Engineer: The target is glutaredoxin from a Bacteroidota bacterium.

Target sequence: MQIVNSGSVLFYNGTDSLGKKTYAYAKSQGEKMNFQDLNLASLSSTTLQVILHALKISAKDLINRADPRYQAQWRGKELDDDAWLNVLKKNPYLIKWPILFHNGNVYLCQTPNDVFKK

Starting minibinder: STEEMLEEIINEGEFYLKQKNLSNLRGFLIILLFVIKQDFPEEERKKIKKFIKRIMNSDEEEAFKVVKKLLKFLKKILKEEKKQ

Predicted complex (target, then binder):
């Protein structure tokens, strides 16, 4: 089963450089995808779980470890999987945004170009 | 749990419907496609996909009408889940 191309969603953080560039690049290419700015939309627990399941990773693996708030508050803590999931629910800025939902798959975007190389 | 997930989905869909927020509804429907891949019976998946396809291919007025039908169907599933 394939998703209709117009049914793509890009989640991004509009306050960080990669988020801004990825959004701008996607818009400039004329792509009719859905855009969800993390700062303007709440992240549901269901959406978070969909991401983890599709990527086949743990909540800890979805953390942007380079984020200064992770380094300051969370680095080195020994939490189980459920506890890390709760950390991400309460601190969604720690997640490795941007994340693209496209053609039945979920992708972590490391560069703005990643929105179209799929 | 499946019950908590359905409650969250239904509440989110109804919120966007009442706000007439088609953009967030479409984003929500894309997420729903991923949800039904994981843990829904095939017959329910087919029907939900059919609703979503109609919504994505309809104008705004028709899309909102079909979203109401989809939410009613999801509530029916939730009610059945609560009986088990």
């Amino acid at each position: 089963m394939q998703i209709v191309n117009s049914g793509s969603v890009l989640f991004y953080n509009g306050t960080d450089s990669l988020g801004k560039k990825t959004y701008a690049y996607a818009k400039s290419q004329g792509e009719k995808m859905n855009f969800q700015d993390l700062n303007l939309a709440s992240l549901s627990s269901t959406t978070l779980q969909v991401i983890l399941h599709a990527l086949k990773i743990s909540a800890k693996d979805l953390i942007n470890r380079a984020d200064p708030r992770y380094q300051a508050q969370w680095r080195g803590k020994e939490l189980d999987d459920d506890a890390w999931l709760n950390v991400l629910k309460k601190n969604p800025y720690l997640i490795k945004w941007p994340i693209l939902f496209h053609n039945g798959n979920v992708y972590l975007c490391q560069t703005p170009n990643d929105v179209f190389k799929k | 749990s499946t019950e908590e997930m359905l409650e969250e989905i239904i509440n989110e869909g109804e919120f966007y419907l009442k706000q007439k927020n088609l953009s967030n509804l479409r984003g929500f429907l894309i997420i729903l496609l991923f949800v039904i891949k994981q843990d829904f019976p095939e017959e329910e998946r087919k029907k939900i996909k059919k609703f979503i396809k109609r919504i994505m291919n309809s104008d705004e007025e028709e899309a909102f009408k079909v979203v109401k039908k989809l939410l009613k169907f999801l509530k029916k599933i939730l009610k059945e889940e609560k009986k088990q």

Analyst: All structures and outcomes here are model predictions, and none has been checked by experiment.

Engineer: What does Glu12Lys + Phe34His do to the binder?

Analyst: It comes out behind the starting design in the prediction. Phe34, on helix 2, lies against the target's Val50, Phe101 and Gly104 to Val106, while Glu12, on helix 1, only grazes target Ser44. The variant has no reliable pose. Polar histidine may suit that largely hydrophobic patch poorly, but the charge reversal could also contribute.

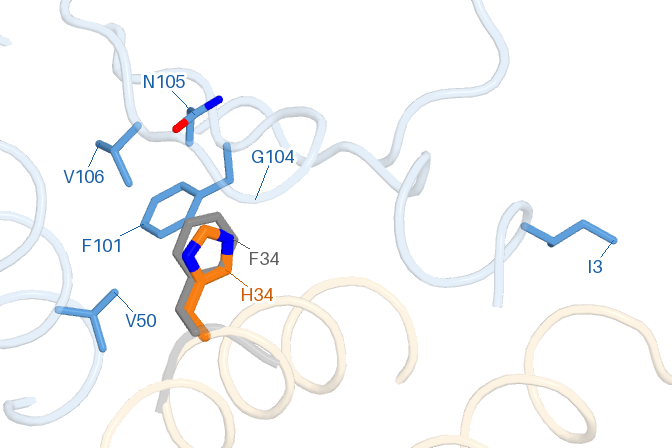
Phe34His near target Val50, Phe101 and Val106, with the old side chain gray, the new one orange and target residues blue. Here and below, any dashes link polar atoms that lie close in one sampled model; a bond that most other predictions lack is treated as absent in the text.

Engineer: What about Ile30Ser?

Analyst: That is a large predicted loss. Ile30, on helix 2, covers the target's Gly7, Ser8 and Val9, and with serine the model cannot place the binder confidently. A small polar side chain probably leaves that surface uncovered.

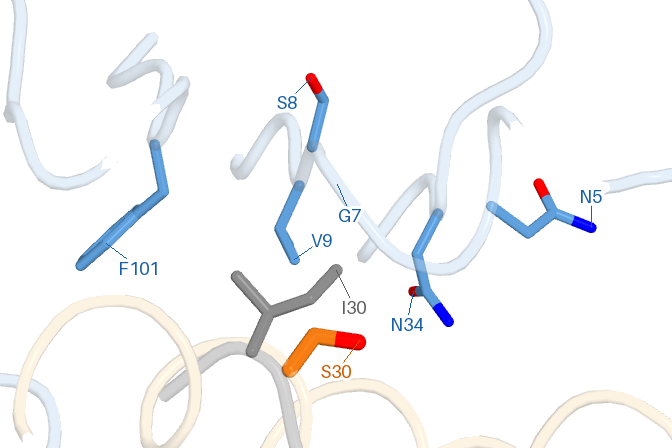
Ile30Ser beside target Gly7, Ser8 and Val9.

Engineer: And Glu43Ser?

Analyst: The prediction is essentially unchanged. Neither side chain at this helix 3 position keeps a contact with the target.

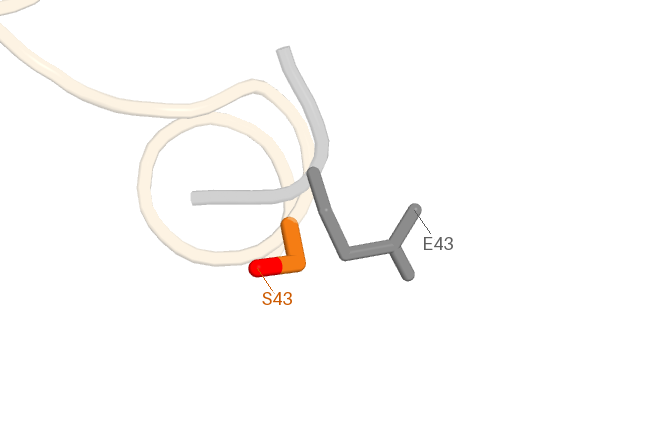
Glu43Ser, with no target residue close enough to draw.

Engineer: How does Ile30Phe + Ile31Tyr fare?

Analyst: It falls far behind in the prediction. Ile30 loses its seat on target Gly7 to Val9, and neighboring Ile31 its seat on target Phe11, Thr47 and Phe101, as no dependable pose emerges. Two aromatic rings may be too bulky here, though their effects cannot be separated.

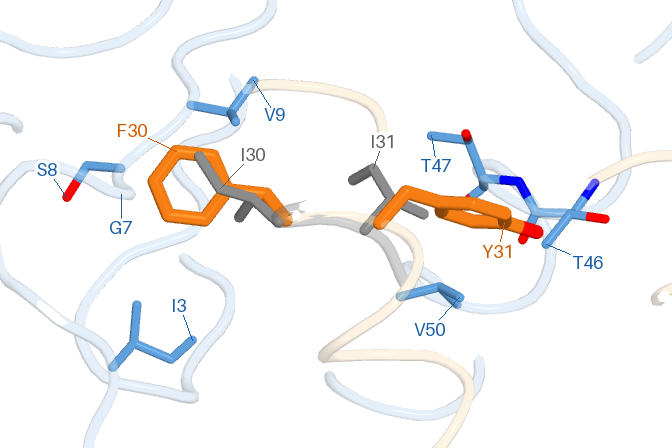
Ile30Phe + Ile31Tyr laid onto the earlier design's pose, near target Gly7, Val9, Thr47 and Val50.

Engineer: What happens with Met5Phe?

Analyst: It comes out about level. Either residue on helix 1 only brushes target Thr46. The binder shifts, bringing its Phe15 and Tyr16 onto target Ser42, while helix 2 gives up packing on target Ser8, Thr47 and Asn105. These changes may offset each other.

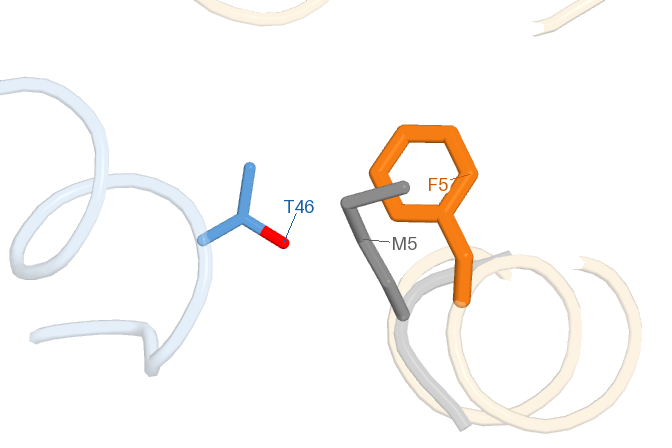
Met5Phe beside target Thr46.

Engineer: And Arg26Lys + Lys49Glu?

Analyst: The prediction hardly moves. Position 26, on helix 2, keeps its positive charge and its faint touch on target Asn34. On helix 3, Glu49 just reaches target Met1 and Val4, where lysine had no lasting contact.

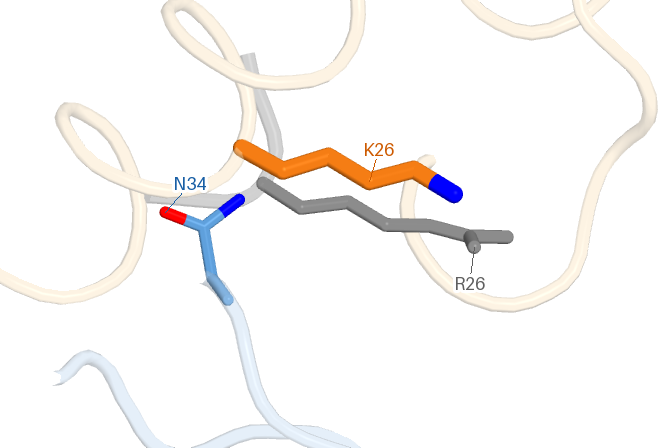
Arg26Lys beside target Asn34.

Engineer: What comes of Glu12Leu + Ile30Thr?

Analyst: A predicted loss, with the pose uncertain. Glu12 had only a marginal contact with target Ser44, so I suspect the smaller, more polar threonine replacing Ile30 over target Gly7 to Val9. This pair alone cannot establish that.

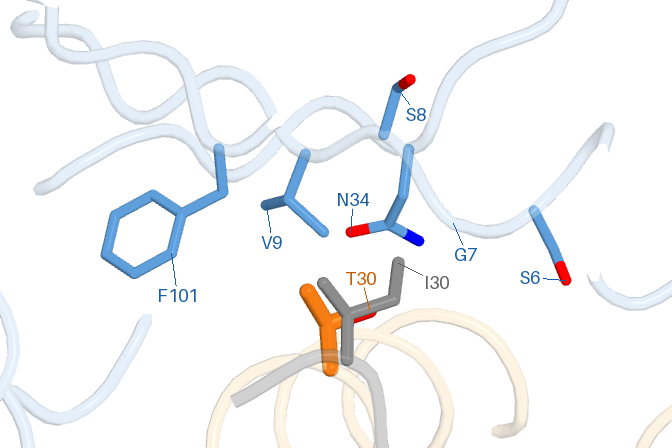
Ile30Thr near target Gly7, Ser8 and Val9.

Engineer: How about Ser23His + Phe51Met?

Analyst: It comes out ahead in the prediction and becomes the best design so far. Ser23, on helix 2, hydrogen-bonds through its backbone to target Asn34. Histidine keeps that bond and adds others to the target's Phe35 backbone and Gln36. Position 51, on helix 3, stays off the interface. A longer polar side chain reaching this strand plausibly explains the gain, although Met51 may contribute indirectly.

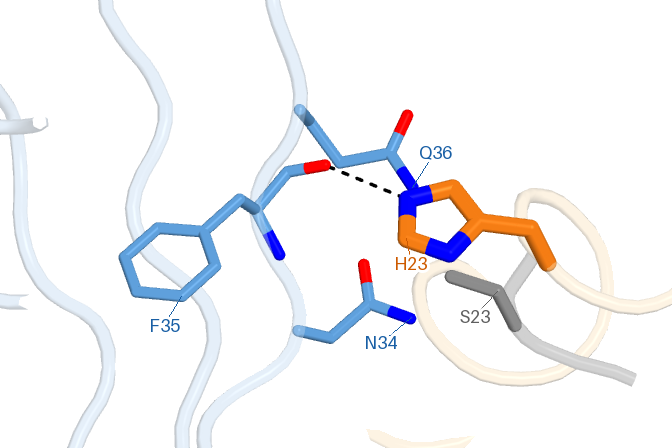
Ser23His beside target Asn34, Phe35 and Gln36.

Engineer: With those two carried forward, what does Ile30Tyr do?

Analyst: The variant lands behind in the prediction. Tyrosine still rests on target Gly7 and Val9 and adds a hydrogen bond to the Gly7 backbone, but loses the contact with target Ser8. The new bond apparently does not make up for isoleucine's fit.

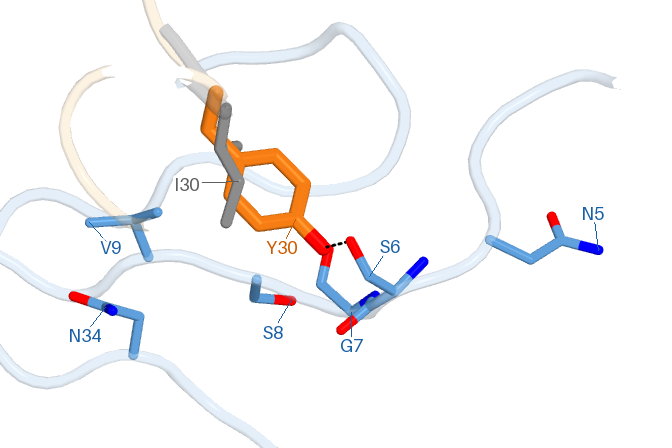
Ile30Tyr near target Gly7, Ser8 and Val9.

Engineer: And Glu8Tyr + Ile31Met?

Analyst: That gives a predicted loss. On helix 1, Glu8's hydrogen bond to target Thr46 gives way to tyrosine packing against Thr46 and Gln49. Met31 keeps isoleucine's contacts with target Phe11, Val50 and Phe101 and adds Thr47, but the binder shifts and its Phe34 leaves Val50 for Ala54. The lost bond or the altered seating could be responsible, and neither substitution is isolated.

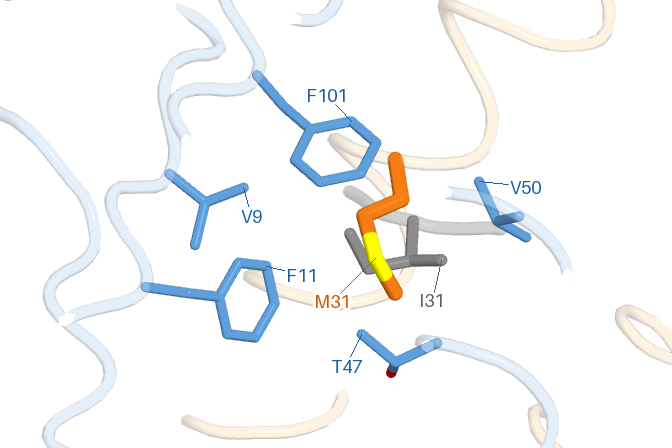
Ile31Met among target Phe11, Thr47, Val50 and Phe101.

Engineer: What about His23Asn?

Analyst: It is roughly a tie, so histidine stays. Asparagine also hydrogen-bonds with target Asn34, Phe35 and Gln36, in a somewhat different arrangement. This suggests that polar groups reaching the strand matter more than the ring itself.

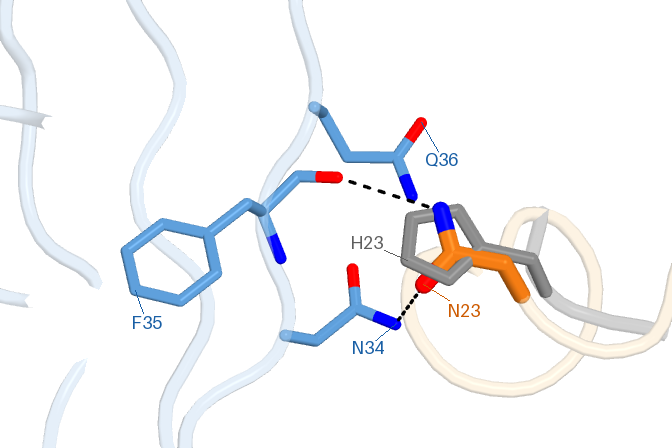
His23Asn beside target Asn34, Phe35 and Gln36.

Engineer: How does Phe73Tyr fare?

Analyst: It brings a predicted gain and is kept. Position 73, on helix 4, makes no persistent target contact with either residue. Elsewhere, binder Met5 gains packing on target Gln49 and binder Ile9 on target Thr46, while binder Ile31 loses target Val50. The effect seems indirect, and the contacts do not show how the hydroxyl produces it.

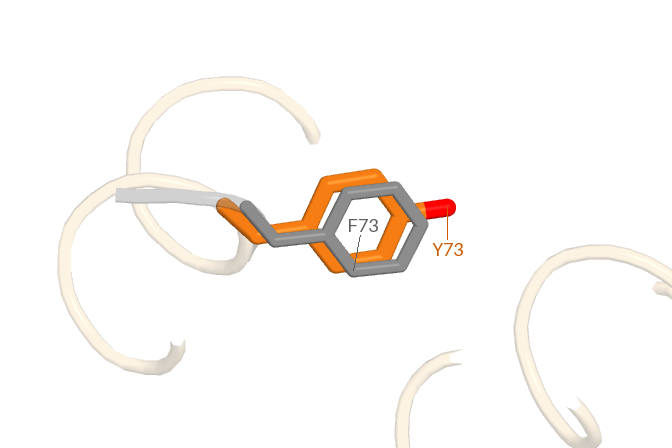
Phe73Tyr, with no target residue close enough to draw.

Engineer: And Glu12Gln + Met56Gln?

Analyst: This pair comes out ahead in the prediction and joins the best design so far. Gln12 drops a negative charge and skims target Ser42 as well as Ser44. Gln56, on helix 3, just reaches target Ser6, where methionine had no stable contact. Binder Ile31 regains target Val50, while binder Ile30 loses target Ser8. Neutral amides may suit these serine-bearing loops, but such faint contacts explain little, and neither substitution can be credited alone.

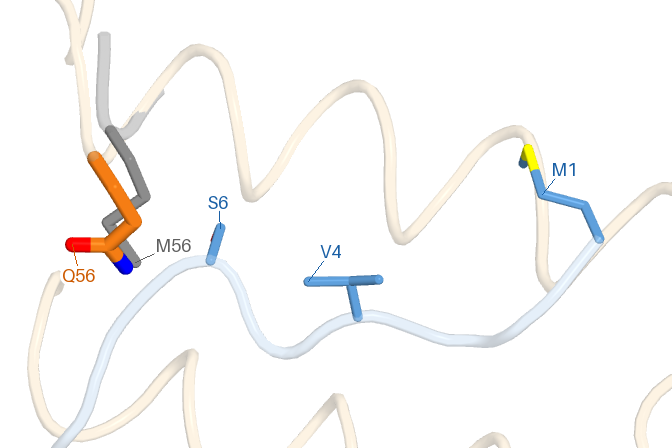
Met56Gln near target Met1, Val4 and Ser6.

Engineer: What does Ile30Thr do by itself on that design?

Analyst: It trails in the prediction. Isoleucine covers target Gly7 and Val9, whereas threonine reaches only Val9. Both are branched near the backbone, so branching alone seems insufficient without isoleucine's length and nonpolar surface.

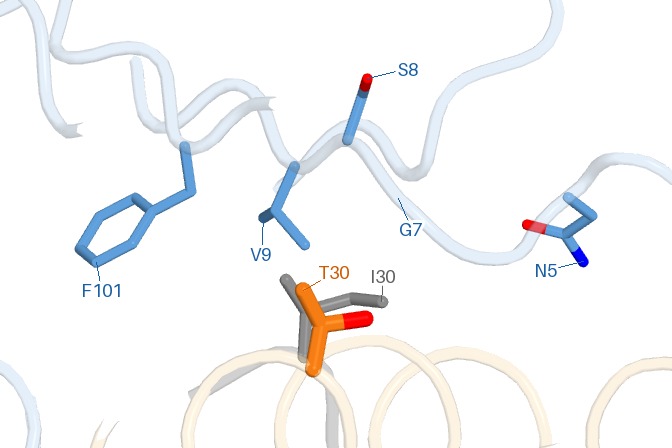
Ile30Thr near target Gly7, Val9 and Phe101.

Engineer: How about Glu8Asp + Phe34Val?

Analyst: There is no clear predicted difference, and the pair is not kept. The shorter Asp8 rests on target Thr46 but loses glutamate's hydrogen bonds to target Ser45 and Thr46. Val34 holds target Val50, Phe101 and Gly104 while releasing Asn105 and Val106. Other contacts rearrange, with binder Met5 moving to target His53 and binder Phe28 meeting Thr46, which may compensate. In this combination, neither the glutamate nor the ring appears essential.

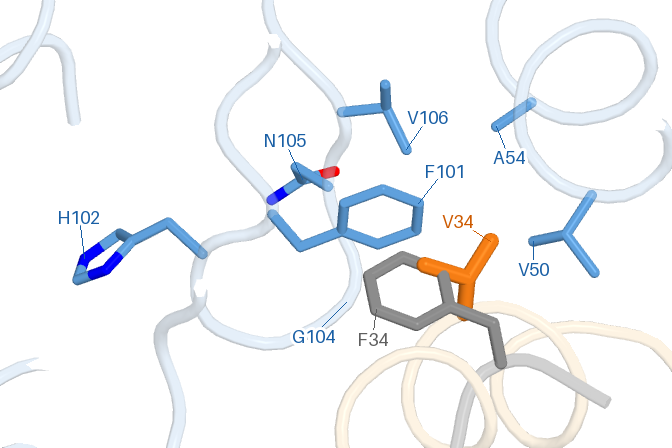
Phe34Val near target Val50, Phe101, Gly104 and Val106.

Engineer: And Glu44Gln?

Analyst: It leaves the prediction about where it was. This helix 3 position has no regular contact with the target, with or without its charge.

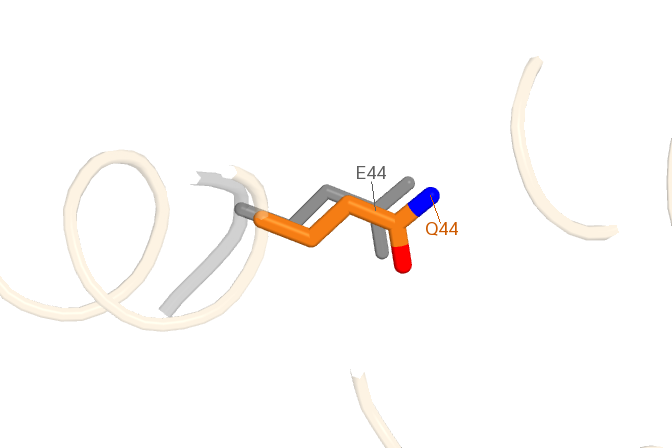
Glu44Gln, with no target residue close enough to draw.

Engineer: What happens with Ile30Met?

Analyst: The result is a predicted loss. Methionine meets the same target residues, Gly7 and Val9, so the contacts alone do not explain it. Its flexible, unbranched chain may fit less snugly than isoleucine.

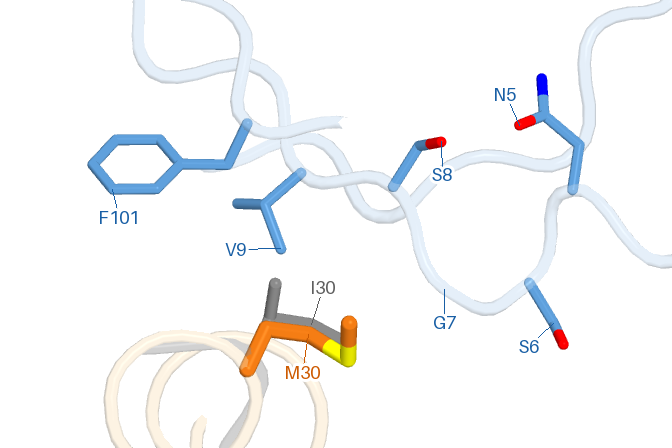
Ile30Met near target Gly7, Val9 and Phe101.

Engineer: Which design is best overall?

Analyst: The one carrying Glu12Gln + Ser23His + Phe51Met + Met56Gln + Phe73Tyr. It comes out far ahead of the start in the prediction, with a confidently modelled interface.

Final sequence: STEEMLEEIINQGEFYLKQKNLHNLRGFLIILLFVIKQDFPEEERKKIKKMIKRIQNSDEEEAFKVVKKLLKYLKKILKEEKKQ

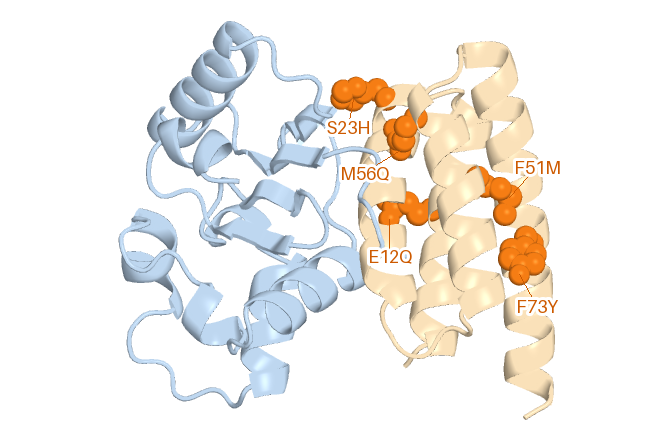
The final complex, with the target pale blue, the binder pale orange and side chains that differ from the start as orange spheres.

Engineer: So what does this target want from a binder?

Analyst: The predictions favor a hydrophobic face on helix 2. Isoleucine at 30, over target Gly7 and Val9, is the clearest preference, since every variant replacing it falls behind. Ile31 sits against target Phe11, Thr47, Val50 and Phe101, and its replacements fall behind too, though only ever in pairs. Position 34, on target Val50, Phe101 and Gly104, appears to want a nonpolar side chain, with phenylalanine retained and valine tolerated alongside Asp8.

Around that face, the predictions favor hydrogen bonding: histidine or asparagine at 23 along target Asn34 to Gln36, binder Asn24 to target Gln36, and binder Lys37 to the target Gly104 backbone. On helix 1, Glu8 bonds to target Ser45 and Thr46, with Met5 and Ile9 packing alongside. Tyr73 helps from outside the interface, and the two new glutamines help as a pair.

The predictions argue against small polar, aromatic or flexible replacements at 30, and suggest caution with tyrosine at 8 or 31 and histidine at 34. Removing the charge at 43 or 44, away from the target, offers no predicted benefit.